# Antibody Fv mutations against a Parcubacteria response regulatory domain-containing protein

Target sequence: MNSKPLVLIVDDEPEMLDIYGTVLRQAGFDVVLARDGQEGIGVAKKTHPDLILMDIKMPVLDGMDATMKLKSDEATRDIKVVFLTAFGDPEVDKKVAHAYGAIDFVKKGATSLDEFARLVGGYIAKGDVGNAPTPS

Starting Fv, numbered sequentially along each chain: VH: QVQLVQSGAEVKKPGSSVKVSCKAFGGNVLVLAISWVRQAPGQGLEWMGRIVPVFGNRNYAQKFQGRVTLIADKSTNTAYMELSSLRSEDTAVYYCAGLYPPDNTPFINIWGQGTMVTVSS VL: DIQMTQSPSSLSASVGDRVTITCRASQGIDNFLAWYQQKPEKAPKSLIYAADILQSGVPSRFSGSGSGTDFTLTISSLQPEDFATYYCQQDFQYPVTFGGGTKVEIK

Folding the sequences together gives this model.
């Protein structure tokens, strides 16, 4: 049997971790959590998730700083990252996410929770030409 | 190649404010992550804070919290650092330092030339 | 805040010498350490990030090592242009902090 896809959610708001963690577990993902970018890097090294959902605005170490650090380390650079933005944040071209080493931006609260779970599954399923290894 | 060019030297009185500019050339200020670092005469480097202009997320060293404001202006492609309630111990060279995030090497590699701010009565 | 202690604070060396500078963090910082070179009246220049990765364009005589709390910058064969002050910096967590600097002077 194949193991469930593993998602790391990094967000400094406990309610967001609870809501998204519950939704993704119900949708068939395993989920690990972190409360800031520093913890997120540590958990990513330990668990090697299939996808990281990385909040941008966090204390201790913000999500953009954390993502660049993950991409500079051979142990973690192949882990897919999607940034989470606040509902009120501007729409930003995903080329900016690419510049920081992430795939895209996803705005929190812009979709239903079912649509969010499908989006997450889509990011995990996407491959690049010359693909990075997929964790199992 | 991205370059950062800072505003000229300033002489200020205690209790006033200073606003140092940092204009980006050859790149978009929105893509940069910009730190501000100061160096008092004969002293080491001291980090003041960081802004990521595209979202405006800001992190300040606690020492400067409440006195420093970091700003980015898309229309002029310029970042600013404003420091208020100046004291003589704020006399320093102030640097902006940018991170241009390449695909694989995302650390600070672009420094402005520095701006001398002298606070004297 | 994470304190970064550099040693020595200064050293004298001749062209061709091997130079070693150390940096110690007050707590574990994994490999989130950078090294900078600064010449008088100039902005700092990035040398090394992630403890041991050379910044693009930095000569191979520079190398970094270490993880956790203890880190080293080595210049394998000192050149005339290497006389400068060197700073370590952690970016493991905010606030970002620098070591006190090591001035490398001509003997």
């Amino acid at each position: 049997m194949n193991s469930k896809p593993l998602v790391l959610i990094v967000d400094d708001e406990p309610e967001m971790l609870d809501i998204y963690g519950t939704v993704l577990r119900q949708a068939g993902f395993d989920v690990v959590l972190a409360r800031d970018g520093q913890e997120g890097i540590g958990v990513a090294k330990k668990t090697h998730p299939d996808l990281i959902l990385m909040d941008i605005k966090m204390p201790v170490l913000d999500g953009m700083d954390a993502t660049m650090k993950l991409k500079s380390d051979e142990a973690t650079r192949d882990i897919k990252v999607v940034f989470l933005t606040a509902f009120g944040d501007p729409e930003v071209d995903k080329k900016v996410a690419h510049a920081y080493g992430a795939i895209d931006f996803v705005k929190k609260g812009a979709t239903s929770l079912d649509e969010f779970a499908r989006l997450v599954g889509g990011y995990i399923a996407k491959g690049d030409v010359g693909n990075a290894p997929t964790p199992s | 190649q991205v370059q950062l060019v800072q505003s000229g030297a300033e002489v200020k009185k205690p209790g006033s404010s200073v606003k140092v500019s940092c204009k980006a050339f050859g790149g978009n200020v929105l893509v940069l992550a910009i730190s501000w670092v100061r160096q008092a005469p004969g002293q080491g480097l001291e980090w003041m804070g960081r802004i990521v202009p595209v979202f405006g997320n800001r992190n300040y060293a606690q020492k400067f919290q409440g006195r420093v404001t970091l700003i980015a202006d898309k229309s002029t492609n310029t970042a600013y650092m404003e420091l208020s309630s100046l004291r003589s111990e704020d006399t320093a060279v102030y640097y902006c330092a940018g991170l241009y995030p390449p695909d694989n090497t995302p650390f600070i590699n672009i420094w402005g030339q520095g701006t001398m701010v002298t606070v004297s009565s | 805040d994470i304190q970064m202690t550099q040693s020595p604070s200064s050293l004298s060396a001749s062209v061709g010498d091997r130079v070693t500078i150390t940096c110690r963090a007050s707590q574990g910082i994994d490999n989130f350490l950078a090294w900078y070179q600064q010449k008088p009246e100039k902005a700092p220049k990035s040398l090394i990030y992630a403890a041991d990765i050379l910044q693009s364009g930095v000569p191979s005589r520079f190398s970094g090592s270490g993880s956790g709390t203890d880190f080293t910058l080595t210049i394998s064969s000192l050149q005339p242009e290497d006389f400068a002050t060197y700073y370590c910096q952690q970016d493991f967590q905010y606030p970002v902090t620098f070591g006190g600097g090591t001035k490398v002077e001509i003997k």

All structures and effects on binding described here are computer predictions, not measurements.

## VH Val31→Phe/VH Val52→Gln/VL Phe32→Gln

VH Val31 makes a backbone hydrogen bond to target Tyr100, VH Val52 touches target Met64, and VL Phe32 lies against target Ile41 and Lys69. How does this mutant compare with the parent sequence?

Result: Predicted binding is essentially unchanged, so the parent stays. VH Phe31 meets target Val96, and the VH and VL glutamines hydrogen-bond to target Asp65 and Lys69, respectively. Contacts lost by VH Phe55 may offset these gains.

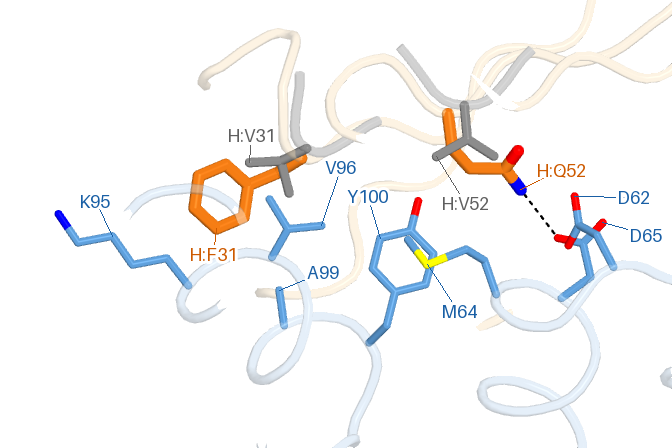
VH Val52→Gln/VH Val31→Phe (old side chains gray, new orange) near target Met64, Asp65, Val96 and Tyr100 (blue). Throughout, dashed lines are the polar contacts of just the one model drawn; the text counts only contacts that most of the models share.

## VH Leu32→Met/VH Arg50→His/VH Leu99→Lys

VH Leu32 grazes target Tyr100, VH Arg50 forms a salt bridge with target Asp62 and touches Asp65, and VH Leu99 contacts target Met68. What does replacing all three do?

Result: Predicted binding is improved, and this mutant becomes the parent sequence. VH Met32 makes a backbone hydrogen bond to target Tyr100, and VH His50 hydrogen-bonds to target Asp62. VH Lys99 still reaches target Met68 and adds a salt bridge to Asp65, despite Lys69 nearby. That pairing may help, but no mutation is tested alone.

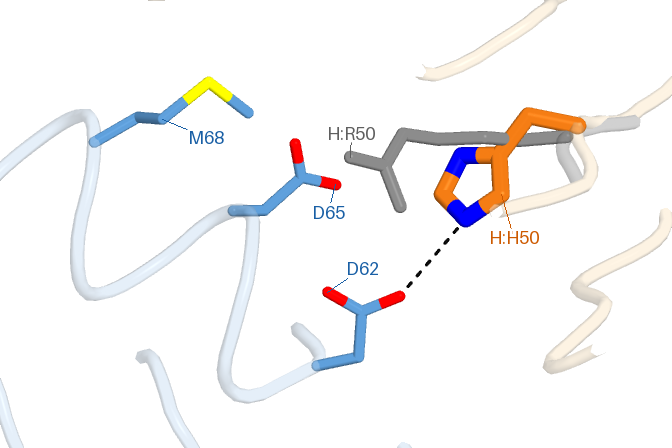
VH Arg50→His near target Asp62, Asp65 and Met68.

## VL Asp91→Ser

In CDR-L3, VL Asp91 holds target Lys69 through a salt bridge and a backbone hydrogen bond, but sits near the like-charged Asp65. How does a neutral residue fare?

Result: Predicted affinity is lower. Serine only brushes target Leu61 and Lys69, suggesting that the salt bridge outweighs any repulsion.

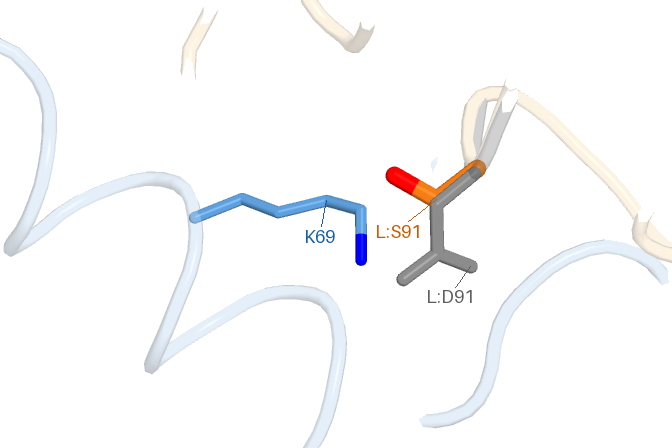
VL Asp91→Ser beside target Lys69.

## VH Phe55→Trp

In CDR-H2, VH Phe55 nestles among target Ile56, Met64, Thr85, Asp89, Val92 and Phe105. What does a larger ring do?

Result: Predicted binding is about the same, and the parent is retained. Tryptophan keeps target Ile56, Met64 and Phe105, trades the others for Phe83, Asp93 and Val96, and hydrogen-bonds to Asp93. This largely hydrophobic site apparently accepts either ring.

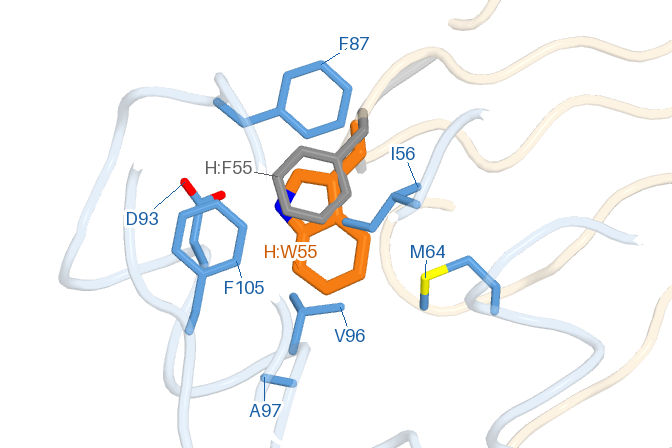
VH Phe55→Trp among target Ile56, Met64, Asp93 and Phe105.

## VH Val54→Ile/VH Phe55→Trp/VH Asn104→Glu

VH Val54 touches target Val92, VH Phe55 occupies the neighboring hydrophobic site, and VH Asn104 skims target Lys71. What is the combined effect?

Result: The mutant is predicted to impair binding. VH Ile54 adds target Val96 and VH Trp55 packs extensively, but VH Glu104 finds no stable partner, and VH Pro101 and Pro106 leave target Met68. Since tryptophan alone is neutral, the other mutations or the combination are probably responsible.

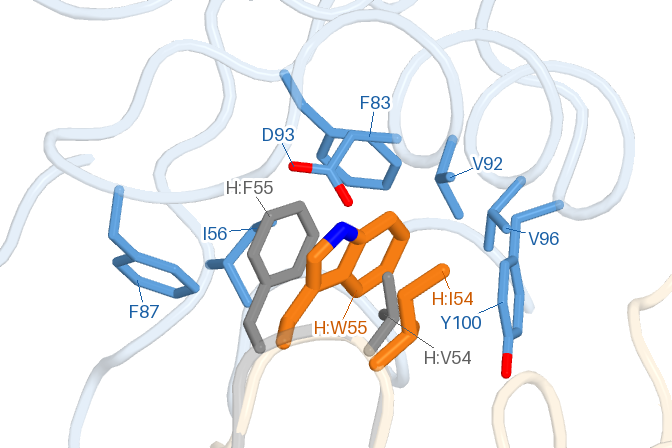
VH Phe55→Trp/VH Val54→Ile near target Ile56, Val92, Asp93 and Val96.

## VH Met32→Asp

In CDR-H1, VH Met32 bonds to target Tyr100 through a backbone hydrogen bond. Does its side chain matter?

Result: Predicted binding is sharply reduced. Aspartate makes no lasting target contact, while VH Phe55 and Pro101 lose some packing. A charge replacing a hydrophobic group may unsettle the loops.

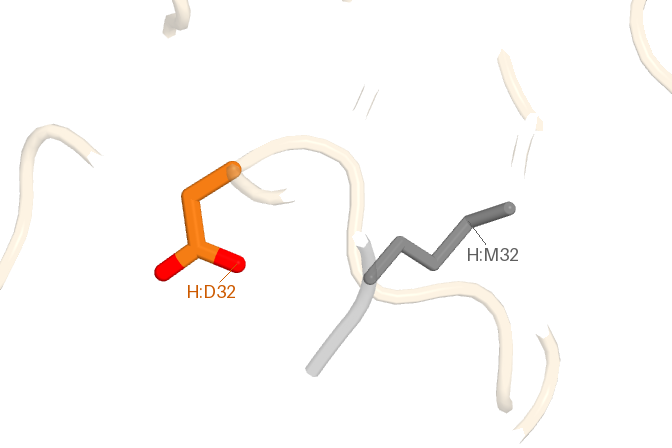
VH Met32→Asp, with the old binder overlaid on the new pose and no target residue close enough to draw.

## VH Phe55→Thr

VH Phe55 spans the site lined by target Ile56, Met64, Val92 and Phe105. What happens with a small, polar residue?

Result: Predicted affinity is far lower, and no reliable binding pose emerges. Given that tryptophan is tolerated, the site seems to need a large hydrophobic group.

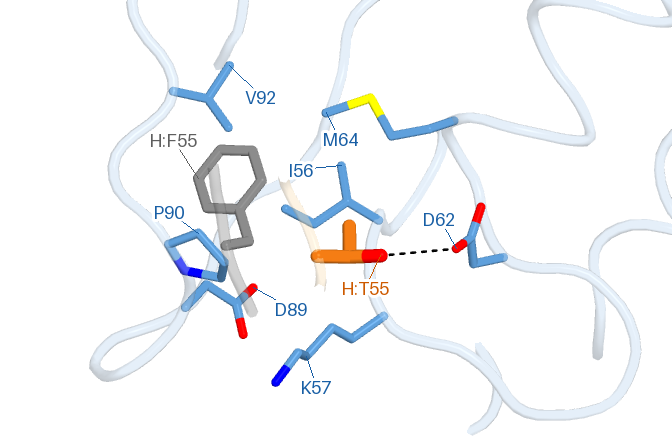
VH Phe55→Thr with target Ile56, Met64, Asp89 and Val92.

## VL Phe92→Gln

In CDR-L3, VL Phe92 rests on target Gln38. How does an amide compare with the ring?

Result: Predicted binding is little changed, so the parent stands. Glutamine also rests on target Gln38, though VL Gln93 loses its hydrogen bond there. The ring appears dispensable.

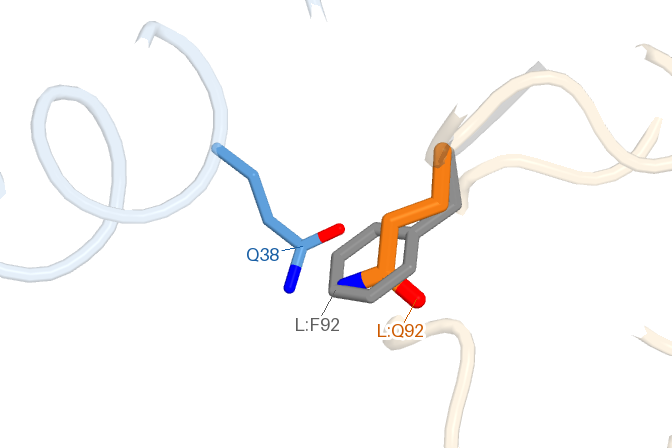
VL Phe92→Gln beside target Gln38.

## VL Asp30→Glu/VL Asp91→Glu/VL Phe92→Leu

VL Asp30 and Asp91 pair with target Lys45 and Lys69, respectively, and VL Phe92 touches target Gln38. What do longer acids and a leucine do?

Result: Predicted affinity stays level, and the parent is kept. Both salt bridges persist and leucine contacts target Gln38, suggesting that charge matters more than length for these acids.

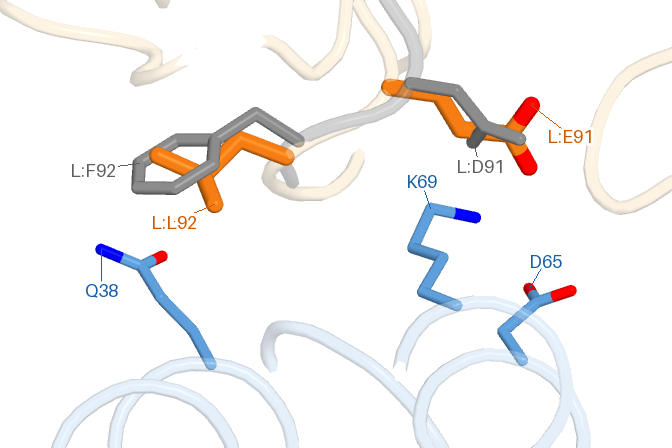
VL Asp91→Glu/VL Phe92→Leu near target Gln38, Asp65 and Lys69.

## VH Asn57→Ile/VH Pro101→Tyr/VL Phe32→Tyr

VH Asn57 touches target Lys57 and hydrogen-bonds to Asp62. VH Pro101 contacts target Met68, Ala99 and Tyr100, and VL Phe32 meets target Ile41 and Lys69. How does this trio fare?

Result: Predicted binding is greatly reduced. VL Tyr32 gains a hydrogen bond to target Lys45, but VH Ile57 loses the one to target Asp62. VH Tyr101 shifts toward target Lys71, and VH Lys99 loses its salt bridge. Removing proline may reshape CDR-H3, though its share is unknown.

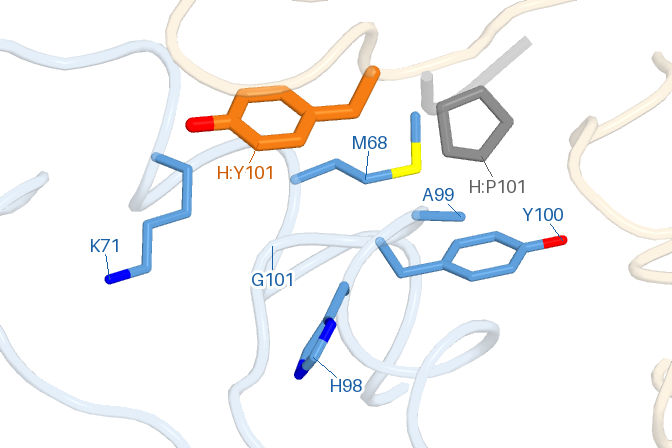
VH Pro101→Tyr near target Met68, Lys71 and Tyr100.

## VH Val31→Ala/VL Tyr94→Leu

VH Val31 now touches target Val96. VL Tyr94 lies on target Val60 and Leu61 and hydrogen-bonds to Val60, Asp62 and Asp65. What follows from shrinking both?

Result: The pair is predicted to impair binding severely, leaving no trustworthy pose. Leucine cannot replace tyrosine's side-chain hydrogen bonds, a plausible cause, although alanine may contribute.

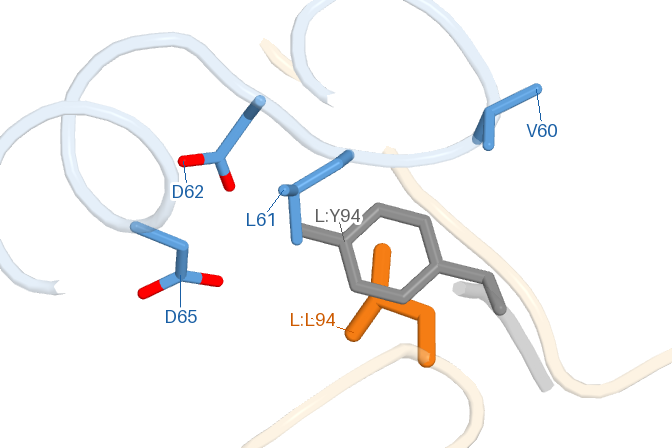
VL Tyr94→Leu with target Val60, Leu61, Asp62 and Asp65.

## VH Asn57→Gln/VH Lys99→Arg/VL Phe32→Gly

VH Asn57 bonds to target Asp62, VH Lys99 pairs with target Asp65, and VL Phe32 covers target Ile41 and Lys69. How does the mutant compare?

Result: Predicted affinity is lower. Glutamine and arginine preserve those polar interactions, but glycine scarcely reaches target Lys69. That missing side chain may be the cost, although VH Phe55 and Pro101 also lose contacts.

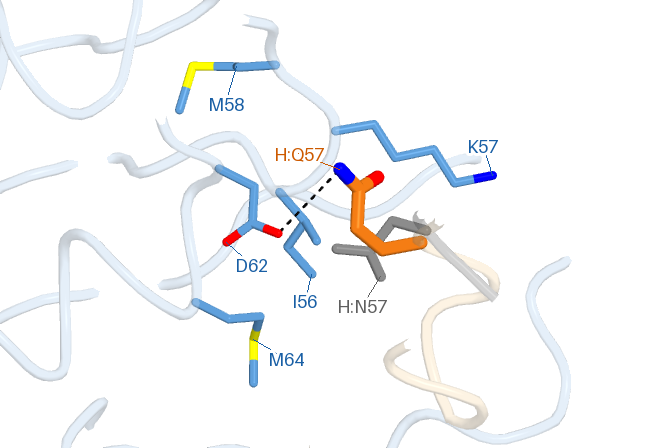
VH Asn57→Gln near target Lys57 and Asp62.

## VL Tyr94→Phe

VL Tyr94 hydrogen-bonds to target Asp62 and Asp65, and its backbone pairs with that of Val60. What does removing its hydroxyl do?

Result: Predicted binding is strongly reduced. The backbone pairing and packing on target Leu61 survive, but the bonds to both aspartates vanish, pointing to the hydroxyl as a key group.

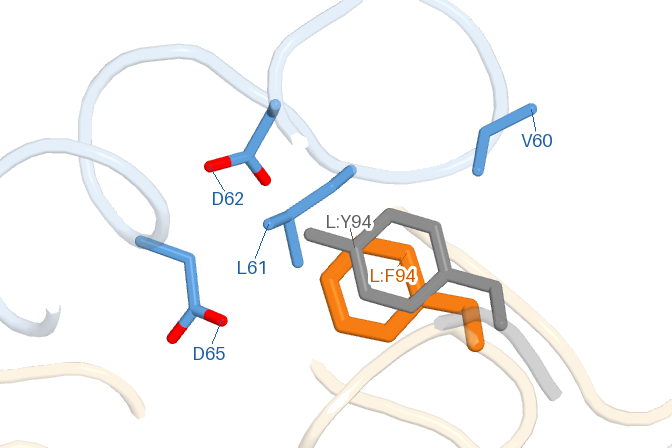
VL Tyr94→Phe near target Val60, Leu61, Asp62 and Asp65.

## VH Asn104→Gly

In CDR-H3, VH Asn104 makes only glancing contact with target Lys71. What does removing its side chain do?

Result: This mutation is predicted to improve binding and joins the parent sequence. Glycine merely grazes target Ser72, Pro133 and Thr134, so contacts do not explain the gain. Its backbone freedom may suit the loop.

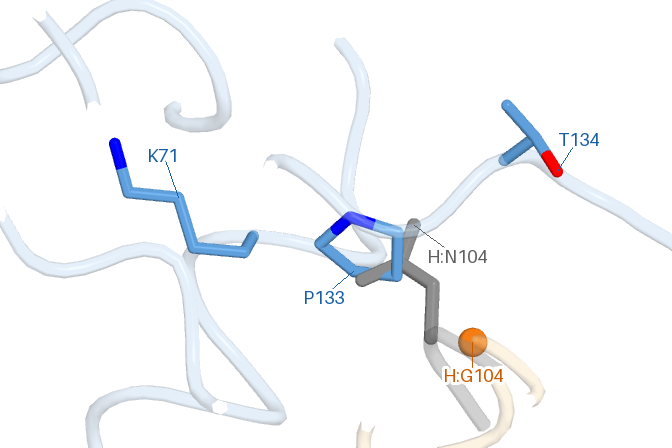
VH Asn104→Gly near target Lys71, Pro133 and Thr134.

## VL Phe32→Trp/VL Phe92→Ser

VL Phe32 contacts target Ile41 and Lys69, and VL Phe92 leans on target Gln38. What happens when one grows and the other shrinks?

Result: Predicted affinity is higher, and both mutations enter the parent sequence. Tryptophan lies against target Lys69, while serine makes backbone and side-chain hydrogen bonds to target Gln38. Either or both may account for the gain.

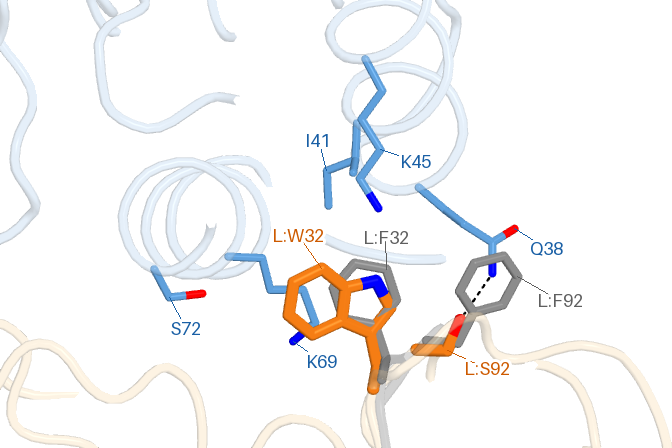
VL Phe32→Trp/VL Phe92→Ser near target Gln38, Ile41 and Lys69.

## VL Tyr94→Ile

In the new parent, VL Tyr94 packs along target Val60, Leu61 and Asp62 and bonds to Asp62 and Asp65. How does a branched aliphatic residue fare?

Result: Predicted binding is reduced, so tyrosine stays. Only the backbone bond to target Val60 remains. Like leucine and phenylalanine, isoleucine lacks the hydroxyl this acidic patch seems to favor.

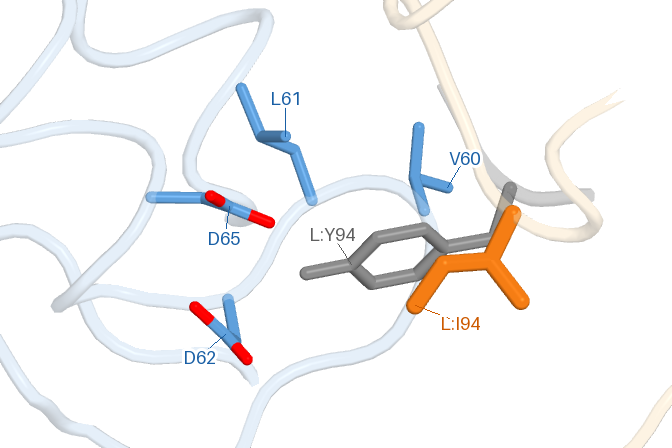
VL Tyr94→Ile near target Val60, Leu61, Asp62 and Asp65.

## The resulting design

The best design carries VH Leu32→Met/VH Arg50→His/VH Leu99→Lys/VH Asn104→Gly/VL Phe32→Trp/VL Phe92→Ser. Its modelled interface is confident, and its predicted binding is much improved over the start.

Final sequence: VH: QVQLVQSGAEVKKPGSSVKVSCKAFGGNVLVMAISWVRQAPGQGLEWMGHIVPVFGNRNYAQKFQGRVTLIADKSTNTAYMELSSLRSEDTAVYYCAGKYPPDGTPFINIWGQGTMVTVSS VL: DIQMTQSPSSLSASVGDRVTITCRASQGIDNWLAWYQQKPEKAPKSLIYAADILQSGVPSRFSGSGSGTDFTLTISSLQPEDFATYYCQQDSQYPVTFGGGTKVEIK

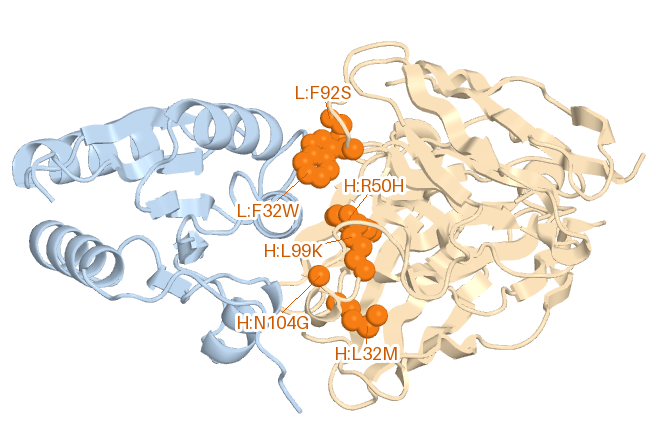
The final complex, with target pale blue, binder pale orange and side chains that differ from the start as orange spheres.

## What this target wants

The predictions favor a large aromatic at VH 55, against target Ile56, Val92 and Phe105, and tyrosine at VL 94, bonding to target Asp62 and Asp65. They also favor an acid at VL 91 facing target Lys69, and glycine at VH 104.

Evidence from combined mutations supports hydrogen-bonding residues at VH 50 and 57 for target Asp62, a positive charge at VH 99 for target Asp65, and tryptophan at VL 32 with serine at VL 92, meeting target Lys69 and Gln38. The CDR-H3 prolines beside target Met68 appear worth keeping.

The predictions argue against a small polar residue at VH 55, aspartate at VH 32, and losing the VL 91 charge or the VL 94 hydroxyl.